The target is a bacterial GIY-YIG nuclease family protein.

Target sequence: MYYVYILKLSNKQIYTGFTHNLRERIKQHQHGKAKFTSKRLPVELIHYEAYVRESDARRREKFLKTSEGKNLLKKQIRDILTEKETISMERCPSGLRSRSCPDIHRDTMGLS

Starting minibinder sequence: SDLFDKLSPEEKREAKEMLRRMLEQLEAQGPGSENISFTFTAKEAALLMSPVGDAIMEVIELGTYKAQKRMIEELLAQ

This is the structural model for those sequences.
């Protein structure tokens, strides 16, 4: 499997990466071993896509690094990017993103 | 999985909550899906940095719809 992954950085920007080994690569980012992201800790793995074929994964990675690709991804995963943990969402099923959550503040997405 | 079995009772509870949400996402993609994706909450992203995350990554690394679905269902049944 070939992985395209999305990290949310400490400055709220998203980072797109590619790897053959998702677990090892995420640990490298978390331990400050990756040049770009080491200055933007902590990082959060918020999304990944697994591809059977490397060429499909690399094409997707290249697209998601463009302004157009980033904007489309942000629309696809909008709710995760705007969710606030400080309110405690344990009462709202996270998989359904229930609109009955008691307090949902619109927040600025990390646009870059 | 060996990593799931080593989790504390609290860690297993957290892992199962995450696995249920992963199963919902997987089923929404459908059994014909060749390429699989998941989106994680901030709480889940934090869990991925803990021993819970090692067990979750073992499931993720199975890669295919069928293999991941079978493993998630087996772990949830424990």

All structures and binding outcomes here are computed predictions, and none comes from an assay.

## Candidate 1: p.Lys66Glu

The mutation p.Lys66Glu, in helix 5 of the binder, is predicted to favor binding to the target. It replaces a positive charge with a negative one, but neither side chain makes lasting contact with the target. Binder Glu61 now packs against target Arg23, although the contacts do not show how position 66 would cause this. The candidate becomes the parent sequence, on which further mutations are made.

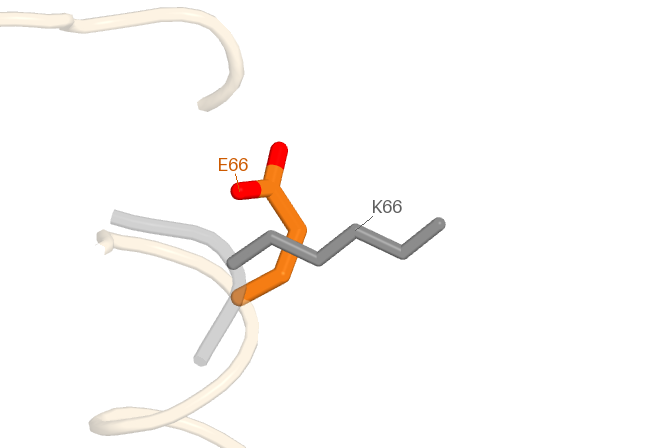
The site of p.Lys66Glu, with the old side chain gray and the new one orange; target residues, blue in close-ups, are too distant to appear. The close-ups each come from a single predicted structure, whose polar contacts are dashed; some don't hold up in repeat predictions, and the text doesn't count them.

## Candidate 2: p.Ile36Arg

If p.Ile36Arg is made in the binder's strand, binding is predicted to be better. Both residues form the same backbone hydrogen bond with target Ala50, so the contacts leave the gain unexplained. Arg36 joins the parent sequence.

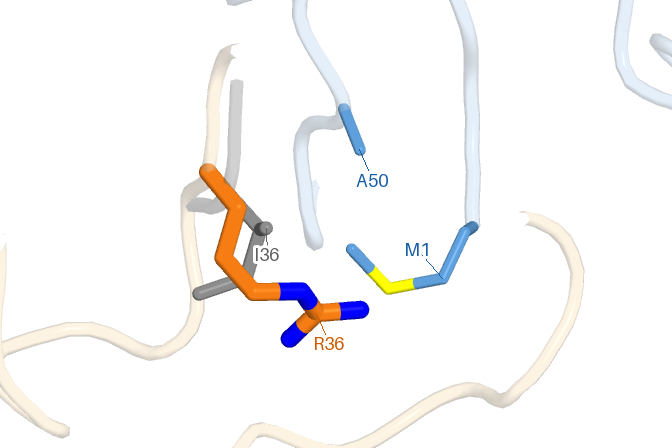
The site of p.Ile36Arg, with target Met1 and Ala50.

## Candidate 3: p.Met49Asn, p.Pro51Arg and p.Ala55Leu

With p.Met49Asn in helix 3, and p.Pro51Arg and p.Ala55Leu in helix 4, predicted binding goes up. Binder Met49 only grazes target Gln30, Pro42 and Val43, whereas Asn49 hydrogen-bonds to Gln30 and the Val43 backbone. A short amide plausibly suits these polar partners.

Binder positions 51 and 55 have no stable target contact before or after. Binder Met57 gains packing against target Leu22 and Leu45, while binder Glu61 trades its salt bridge with target Arg23 for a hydrogen bond to the Leu22 backbone. No single mutation can take the credit, and all three enter the parent sequence.

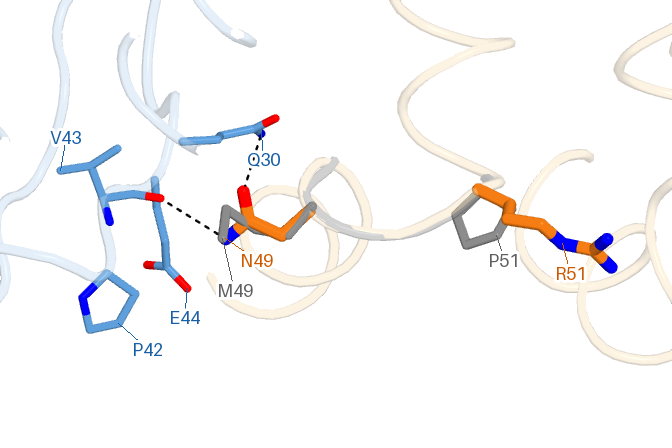
The sites of p.Met49Asn and p.Pro51Arg, with target Gln30, Pro42, Val43 and Glu44.

## Candidate 4: p.Thr41Ser

The mutation p.Thr41Ser, in the loop after the binder's strand, has a neutral influence on predicted binding. Threonine brushes target Ile80, and serine brushes Ile80 and Glu83, suggesting that threonine's methyl group contributes little. The parent sequence keeps Thr41.

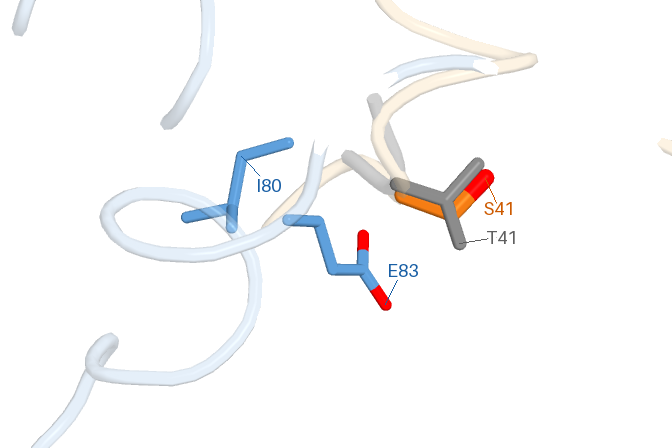
The site of p.Thr41Ser, with target Ile80 and Glu83.

## Candidate 5: p.Arg36Ile

If p.Arg36Ile restores the original strand residue, binding is expected to be poorer. The backbone bond to target Ala50 persists, but binder Asp54 loses its salt bridge with target Lys27, and binder Met57 leaves target Leu45. Binder Glu61 exchanges its bond to the target Leu22 backbone for a salt bridge with Arg23. Any link to these helix 4 changes appears indirect, but the outcome agrees with candidate 2, and Arg36 stays.

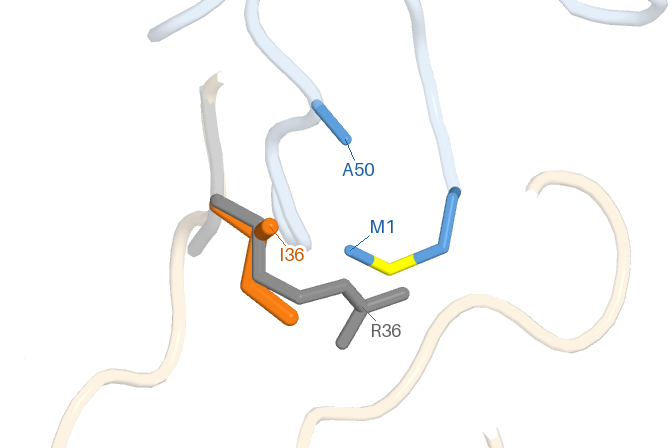
The site of p.Arg36Ile, with target Met1 and Ala50.

## Candidate 6: p.Thr41Arg

With the loop mutation p.Thr41Arg, predicted binding goes down sharply. The binder adopts a different pose, in which Arg41 lightly touches target Ile46 in place of Ile80. Since serine is tolerated, the original arrangement may accommodate a small residue here but not a long, charged one. The mutation is discarded.

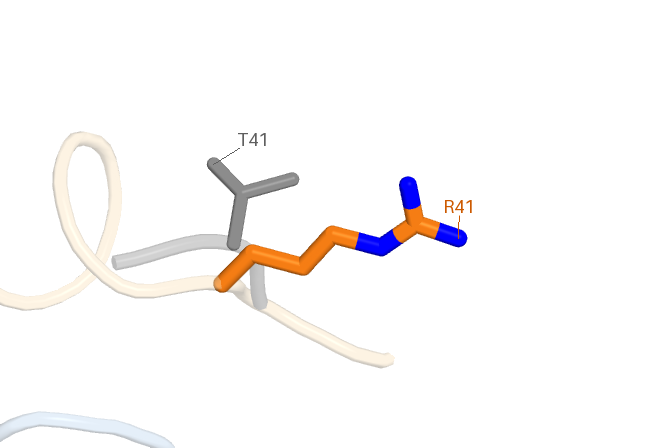
The site of p.Thr41Arg, with the old binder laid onto the new pose and no target residue near enough to draw.

## Candidate 7: p.Asn35Asp, p.Phe40Trp and p.Ala42Val

Together, p.Asn35Asp and p.Phe40Trp, in the loops flanking the strand, and p.Ala42Val, in helix 3, strongly disfavor predicted binding. Binder Asp35 retains the contacts with target Tyr51 and Val52 but brings a negative charge near target Asp56. Binder Trp40 preserves packing against target Leu45, Ile46 and Tyr48, and binder Val42 reaches target Ile80 and Glu85 as well as Glu83.

Charge repulsion or crowding could be responsible, but the effects cannot be separated. The parent sequence is unchanged.

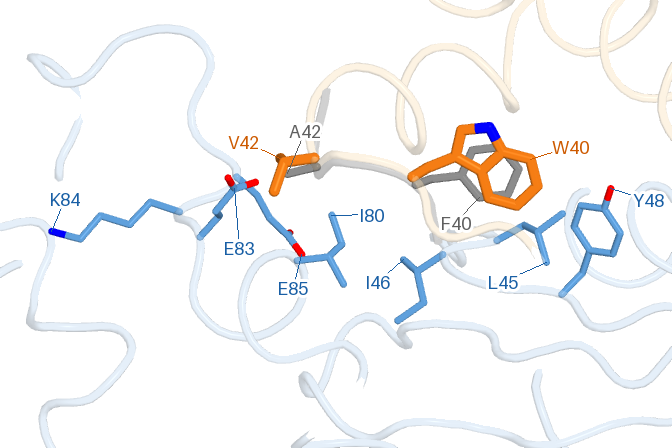
The sites of p.Phe40Trp and p.Ala42Val, with target Leu45, Ile46, Tyr48, Ile80, Glu83, Lys84 and Glu85.

## Candidate 8: p.Arg36Tyr, p.Phe38His and p.Glu58Ala

If p.Arg36Tyr and p.Phe38His are made in the strand, with p.Glu58Ala in helix 4, binding is predicted to be comparable. Binder Tyr36 adds packing against target Met1, Tyr48 and Ala50. Binder His38 keeps phenylalanine's contacts and adds a hydrogen bond to target Tyr48, while binder position 58 skims target Arg23 either way.

Contacts also shift along helix 4, where binder Asp54 loses its salt bridge with target Lys27, so gains and losses may cancel. None of the mutations is retained.

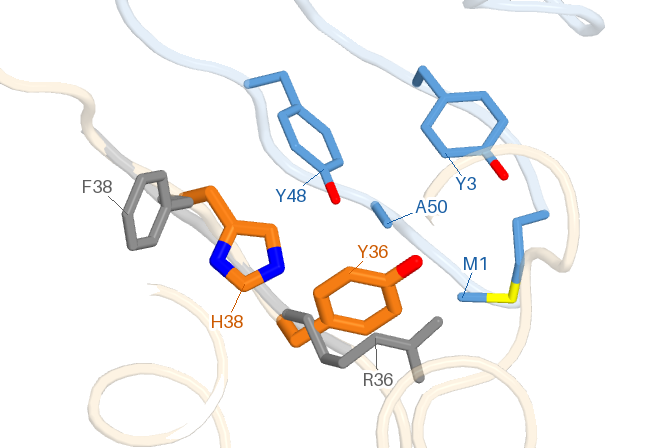
The sites of p.Arg36Tyr and p.Phe38His, with target Met1, Tyr3, Tyr48 and Ala50.

## Candidate 9: p.Ile60Met

With p.Ile60Met in helix 4, predicted binding stays put. Isoleucine rests against target Tyr48, and the more flexible methionine also reaches target Leu22 and Leu45. However, binder Met57 gives up those same leucines and moves to target Ile26. Hydrophobic packing seems mostly to be redistributed, and the parent sequence keeps Ile60.

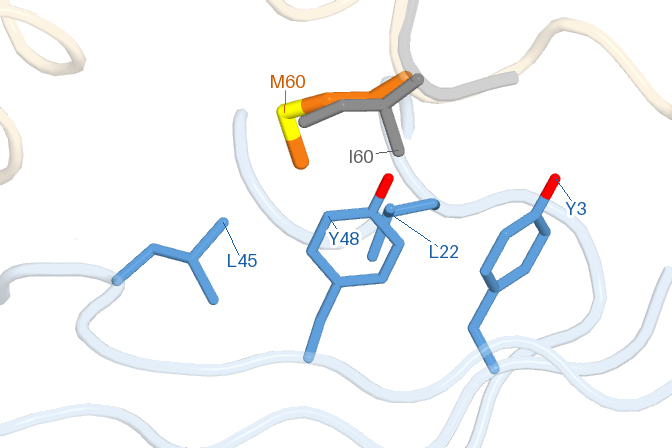
The site of p.Ile60Met, with target Tyr3, Leu22, Leu45 and Tyr48.

## Candidate 10: p.Phe38Ile

The mutation p.Phe38Ile, within the binding strand, has a neutral influence on modelled binding. Isoleucine preserves the backbone hydrogen bonds to target His47 and Tyr48 and still lies against Tyr48. An aromatic ring therefore appears unnecessary here, although Phe38 stays in the parent sequence.

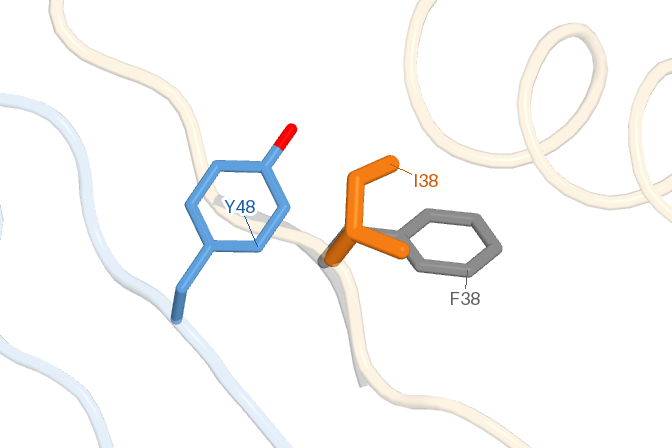
The site of p.Phe38Ile, with target Tyr48.

## Candidate 11: p.Lys43Glu

If p.Lys43Glu is made in helix 3, binding is expected to be comparable. Lysine's marginal contact with target Glu85 disappears, while elsewhere binder Glu58 gains a salt bridge with target Arg23. Tolerance of the charge reversal suggests that attraction to Glu85 matters little. The mutation is not kept.

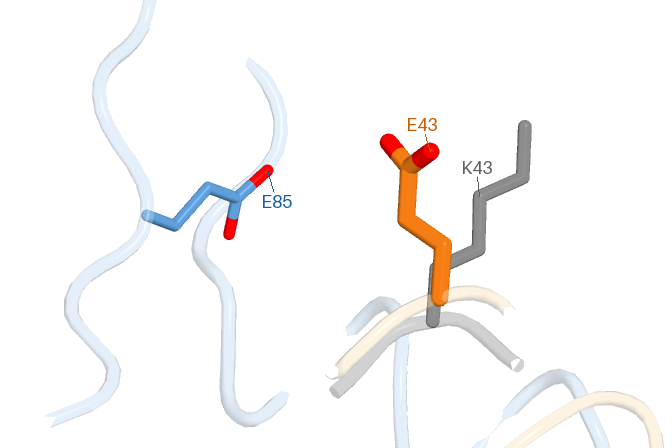
The site of p.Lys43Glu, with target Glu85.

## Candidate 12: p.Lys43Thr, p.Ile60Arg and p.Glu61Asp

With p.Lys43Thr in helix 3, and p.Ile60Arg and p.Glu61Asp in helix 4, predicted binding falls steeply. The binder cannot be placed reliably, so its new contacts are unknown.

In the parent sequence, Lys43 grazes target Glu85, Ile60 meets target Tyr48, and Glu61 packs against target Leu22 and Arg23 and hydrogen-bonds to their backbone. Arginine may put a charge into a hydrophobic patch, and aspartate may be too short to replace glutamate, but neither effect is isolated. The candidate is dropped.

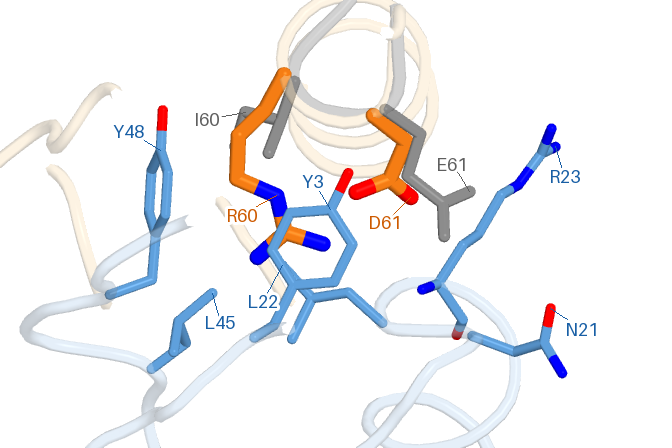
The sites of p.Ile60Arg and p.Glu61Asp, laid onto the earlier design's pose, with target Tyr3, Asn21, Leu22, Arg23, Leu45 and Tyr48.

## Candidate 13: p.Arg36Tyr

Alone, the strand mutation p.Arg36Tyr is neutral for predicted binding. Tyrosine keeps the backbone bond to target Ala50 and adds packing against Met1, Tyr48 and Ala50. Meanwhile, binder Met57 shifts from target Leu45 to Ile26, and binder Glu61 leaves target Leu22 and forms a salt bridge with Arg23. These rearrangements may offset the ring's added packing. The parent sequence keeps Arg36.

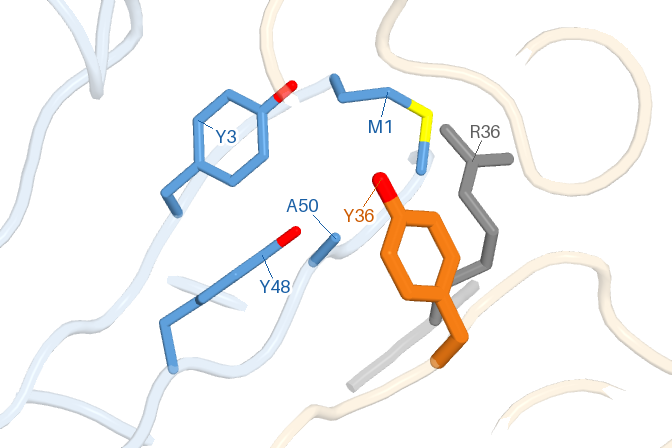
The site of p.Arg36Tyr, with target Met1, Tyr3, Tyr48 and Ala50.

## Candidate 14: p.Asn35Trp, p.Ala46Asn and p.Met57Gln

If p.Asn35Trp before the strand, p.Ala46Asn in helix 3 and p.Met57Gln in helix 4 are combined, binding is predicted to be much poorer. Binder Trp35 lies against target Glu49 and Tyr51 but loses the hydrogen bond to the Val52 backbone. Binder Asn46 loses alanine's faint contact with target Glu44.

Binder Gln57 keeps target Arg23 but releases Leu22 and Leu45, and binder Glu61 also loses target Leu22. Both the missing hydrogen bonds and a polar amide beside the leucines could contribute. None of these mutations is carried forward.

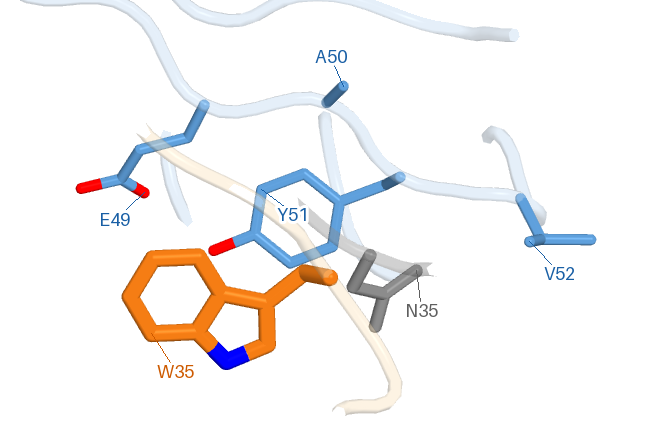
The site of p.Asn35Trp, with target Glu49, Ala50, Tyr51 and Val52.

## Candidate 15: p.Glu27Lys

With p.Glu27Lys in binder helix 2, computed binding holds steady. Neither residue has a persistent target contact, which probably explains why reversing the charge matters so little. The parent sequence is unchanged.

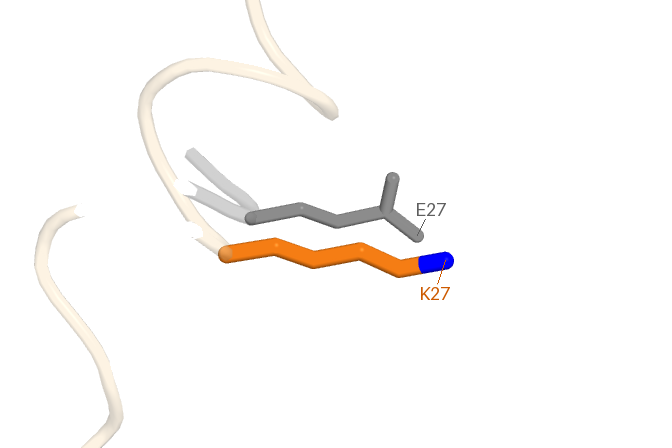
The site of p.Glu27Lys, with no target residue near enough to draw.

## Candidate 16: p.Asn35Phe

The mutation p.Asn35Phe, in the loop before the strand, disfavors predicted binding. Phenylalanine packs against target Glu49 as well as Tyr51, but its ring cannot reproduce asparagine's hydrogen bond to the Val52 backbone. Binder Glu34 gains a backbone bond to target Val52, yet comes near the like charge of target Asp56. Extra packing seems a poor exchange for the amide's bond, and Asn35 stays.

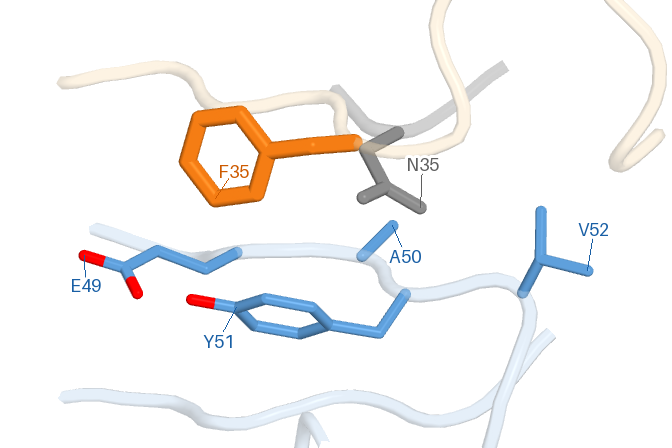
The site of p.Asn35Phe, with target Glu49, Ala50, Tyr51 and Val52.

## Candidate 17: p.Gly63Tyr

If p.Gly63Tyr is made in the loop after helix 4, binding is expected to be comparable. Glycine scarcely reaches target Met1, whereas tyrosine packs against it. Contact with a potentially mobile chain end may be worth little. The parent sequence keeps Gly63.

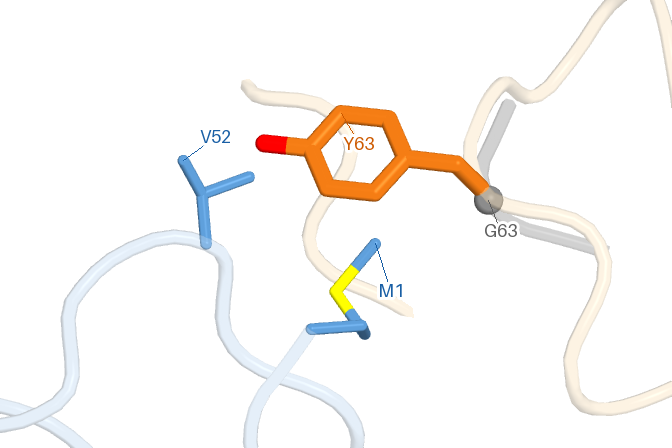
The site of p.Gly63Tyr, with target Met1 and Val52.

## Candidate 18: p.Phe38Trp

With p.Phe38Trp in the strand, predicted binding goes down. The hydrogen bonds to target His47 and Tyr48 and the packing against Tyr48 all remain, so the contacts do not explain the loss. Because isoleucine is tolerated, as is histidine in combination, tryptophan may simply be too bulky. Phe38 is retained.

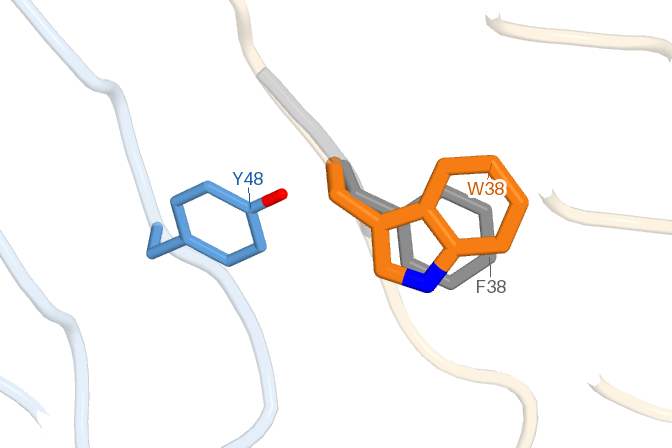
The site of p.Phe38Trp, with target Tyr48.

## Candidate 19: p.Thr39Ile, p.Glu58Trp and p.Ile60Phe

The combination of p.Thr39Ile in the strand with p.Glu58Trp and p.Ile60Phe in helix 4 strongly disfavors predicted binding. Binder Thr39 hydrogen-bonds to target His47 and packs against Ile77 and Ile80, whereas isoleucine, lacking the hydroxyl, meets target Gln76 instead. Binder Trp58 settles against target Arg23, and binder Phe60 keeps target Tyr48 while adding Leu22 and a backbone hydrogen bond to Tyr3.

Despite further gains at binder Asn49 and Met57, binder Phe38 and Phe40 lose their backbone pairing with target Tyr48 and Ile46, and Phe40 leaves target Leu45. Disrupted strand pairing is a plausible cause, though it cannot be assigned to one mutation. The parent sequence stands.

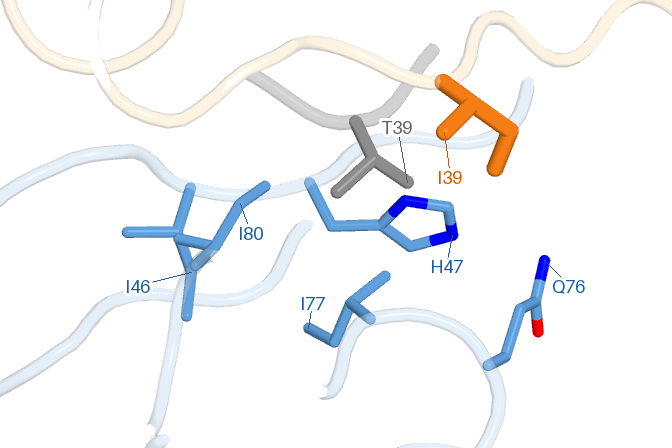
The site of p.Thr39Ile, with target Ile46, His47, Gln76, Ile77 and Ile80.

## What the predictions favor

The best design is candidate 3, which carries p.Ile36Arg, p.Met49Asn, p.Pro51Arg, p.Ala55Leu and p.Lys66Glu. Its predicted binding is far better than that of the starting design, and its interface is modelled with confidence.

Final sequence: SDLFDKLSPEEKREAKEMLRRMLEQLEAQGPGSENRSFTFTAKEAALLNSRVGDLIMEVIELGTYEAQKRMIEELLAQ

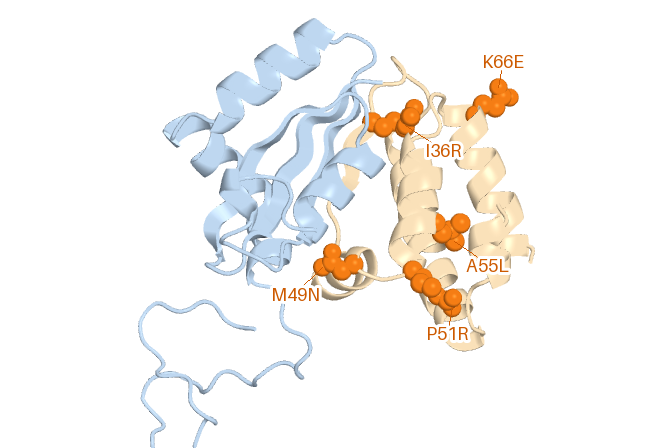
The final complex, with the target pale blue, the binder pale orange and side chains that differ from the start as orange spheres.

The predictions favor a binder whose residues 36 to 40 pair, backbone to backbone, with target Ile46, Tyr48 and Ala50. In and beside this segment, they favor a neutral amide at 35 for the target Val52 backbone, arginine or tyrosine over isoleucine at 36, and phenylalanine or isoleucine at 38. Binder Thr39 supplies a hydroxyl for target His47, and binder Phe40 covers target Leu45, Ile46 and Tyr48, although neither is varied alone. Binder position 41 does best with a small residue.

In the helices, the favored design offers polar Asn49 to target Gln30 and Val43, and hydrophobic residues at 57 and 60 to target Leu22, Leu45 and Tyr48. Its acidic Asp54 meets target Lys27, and its Glu61 reaches the backbone of target Leu22 and Arg23. These preferences rest largely on contacts and combined mutations. Binder Glu66 is favored without any steady target contact.

The predictions disfavor large aromatic residues at binder position 35, tryptophan at 38 and arginine at 41, along with combinations that make 57 or 60 polar or disturb the strand pairing. Added packing alone, as at positions 36 and 63, brings no predicted gain.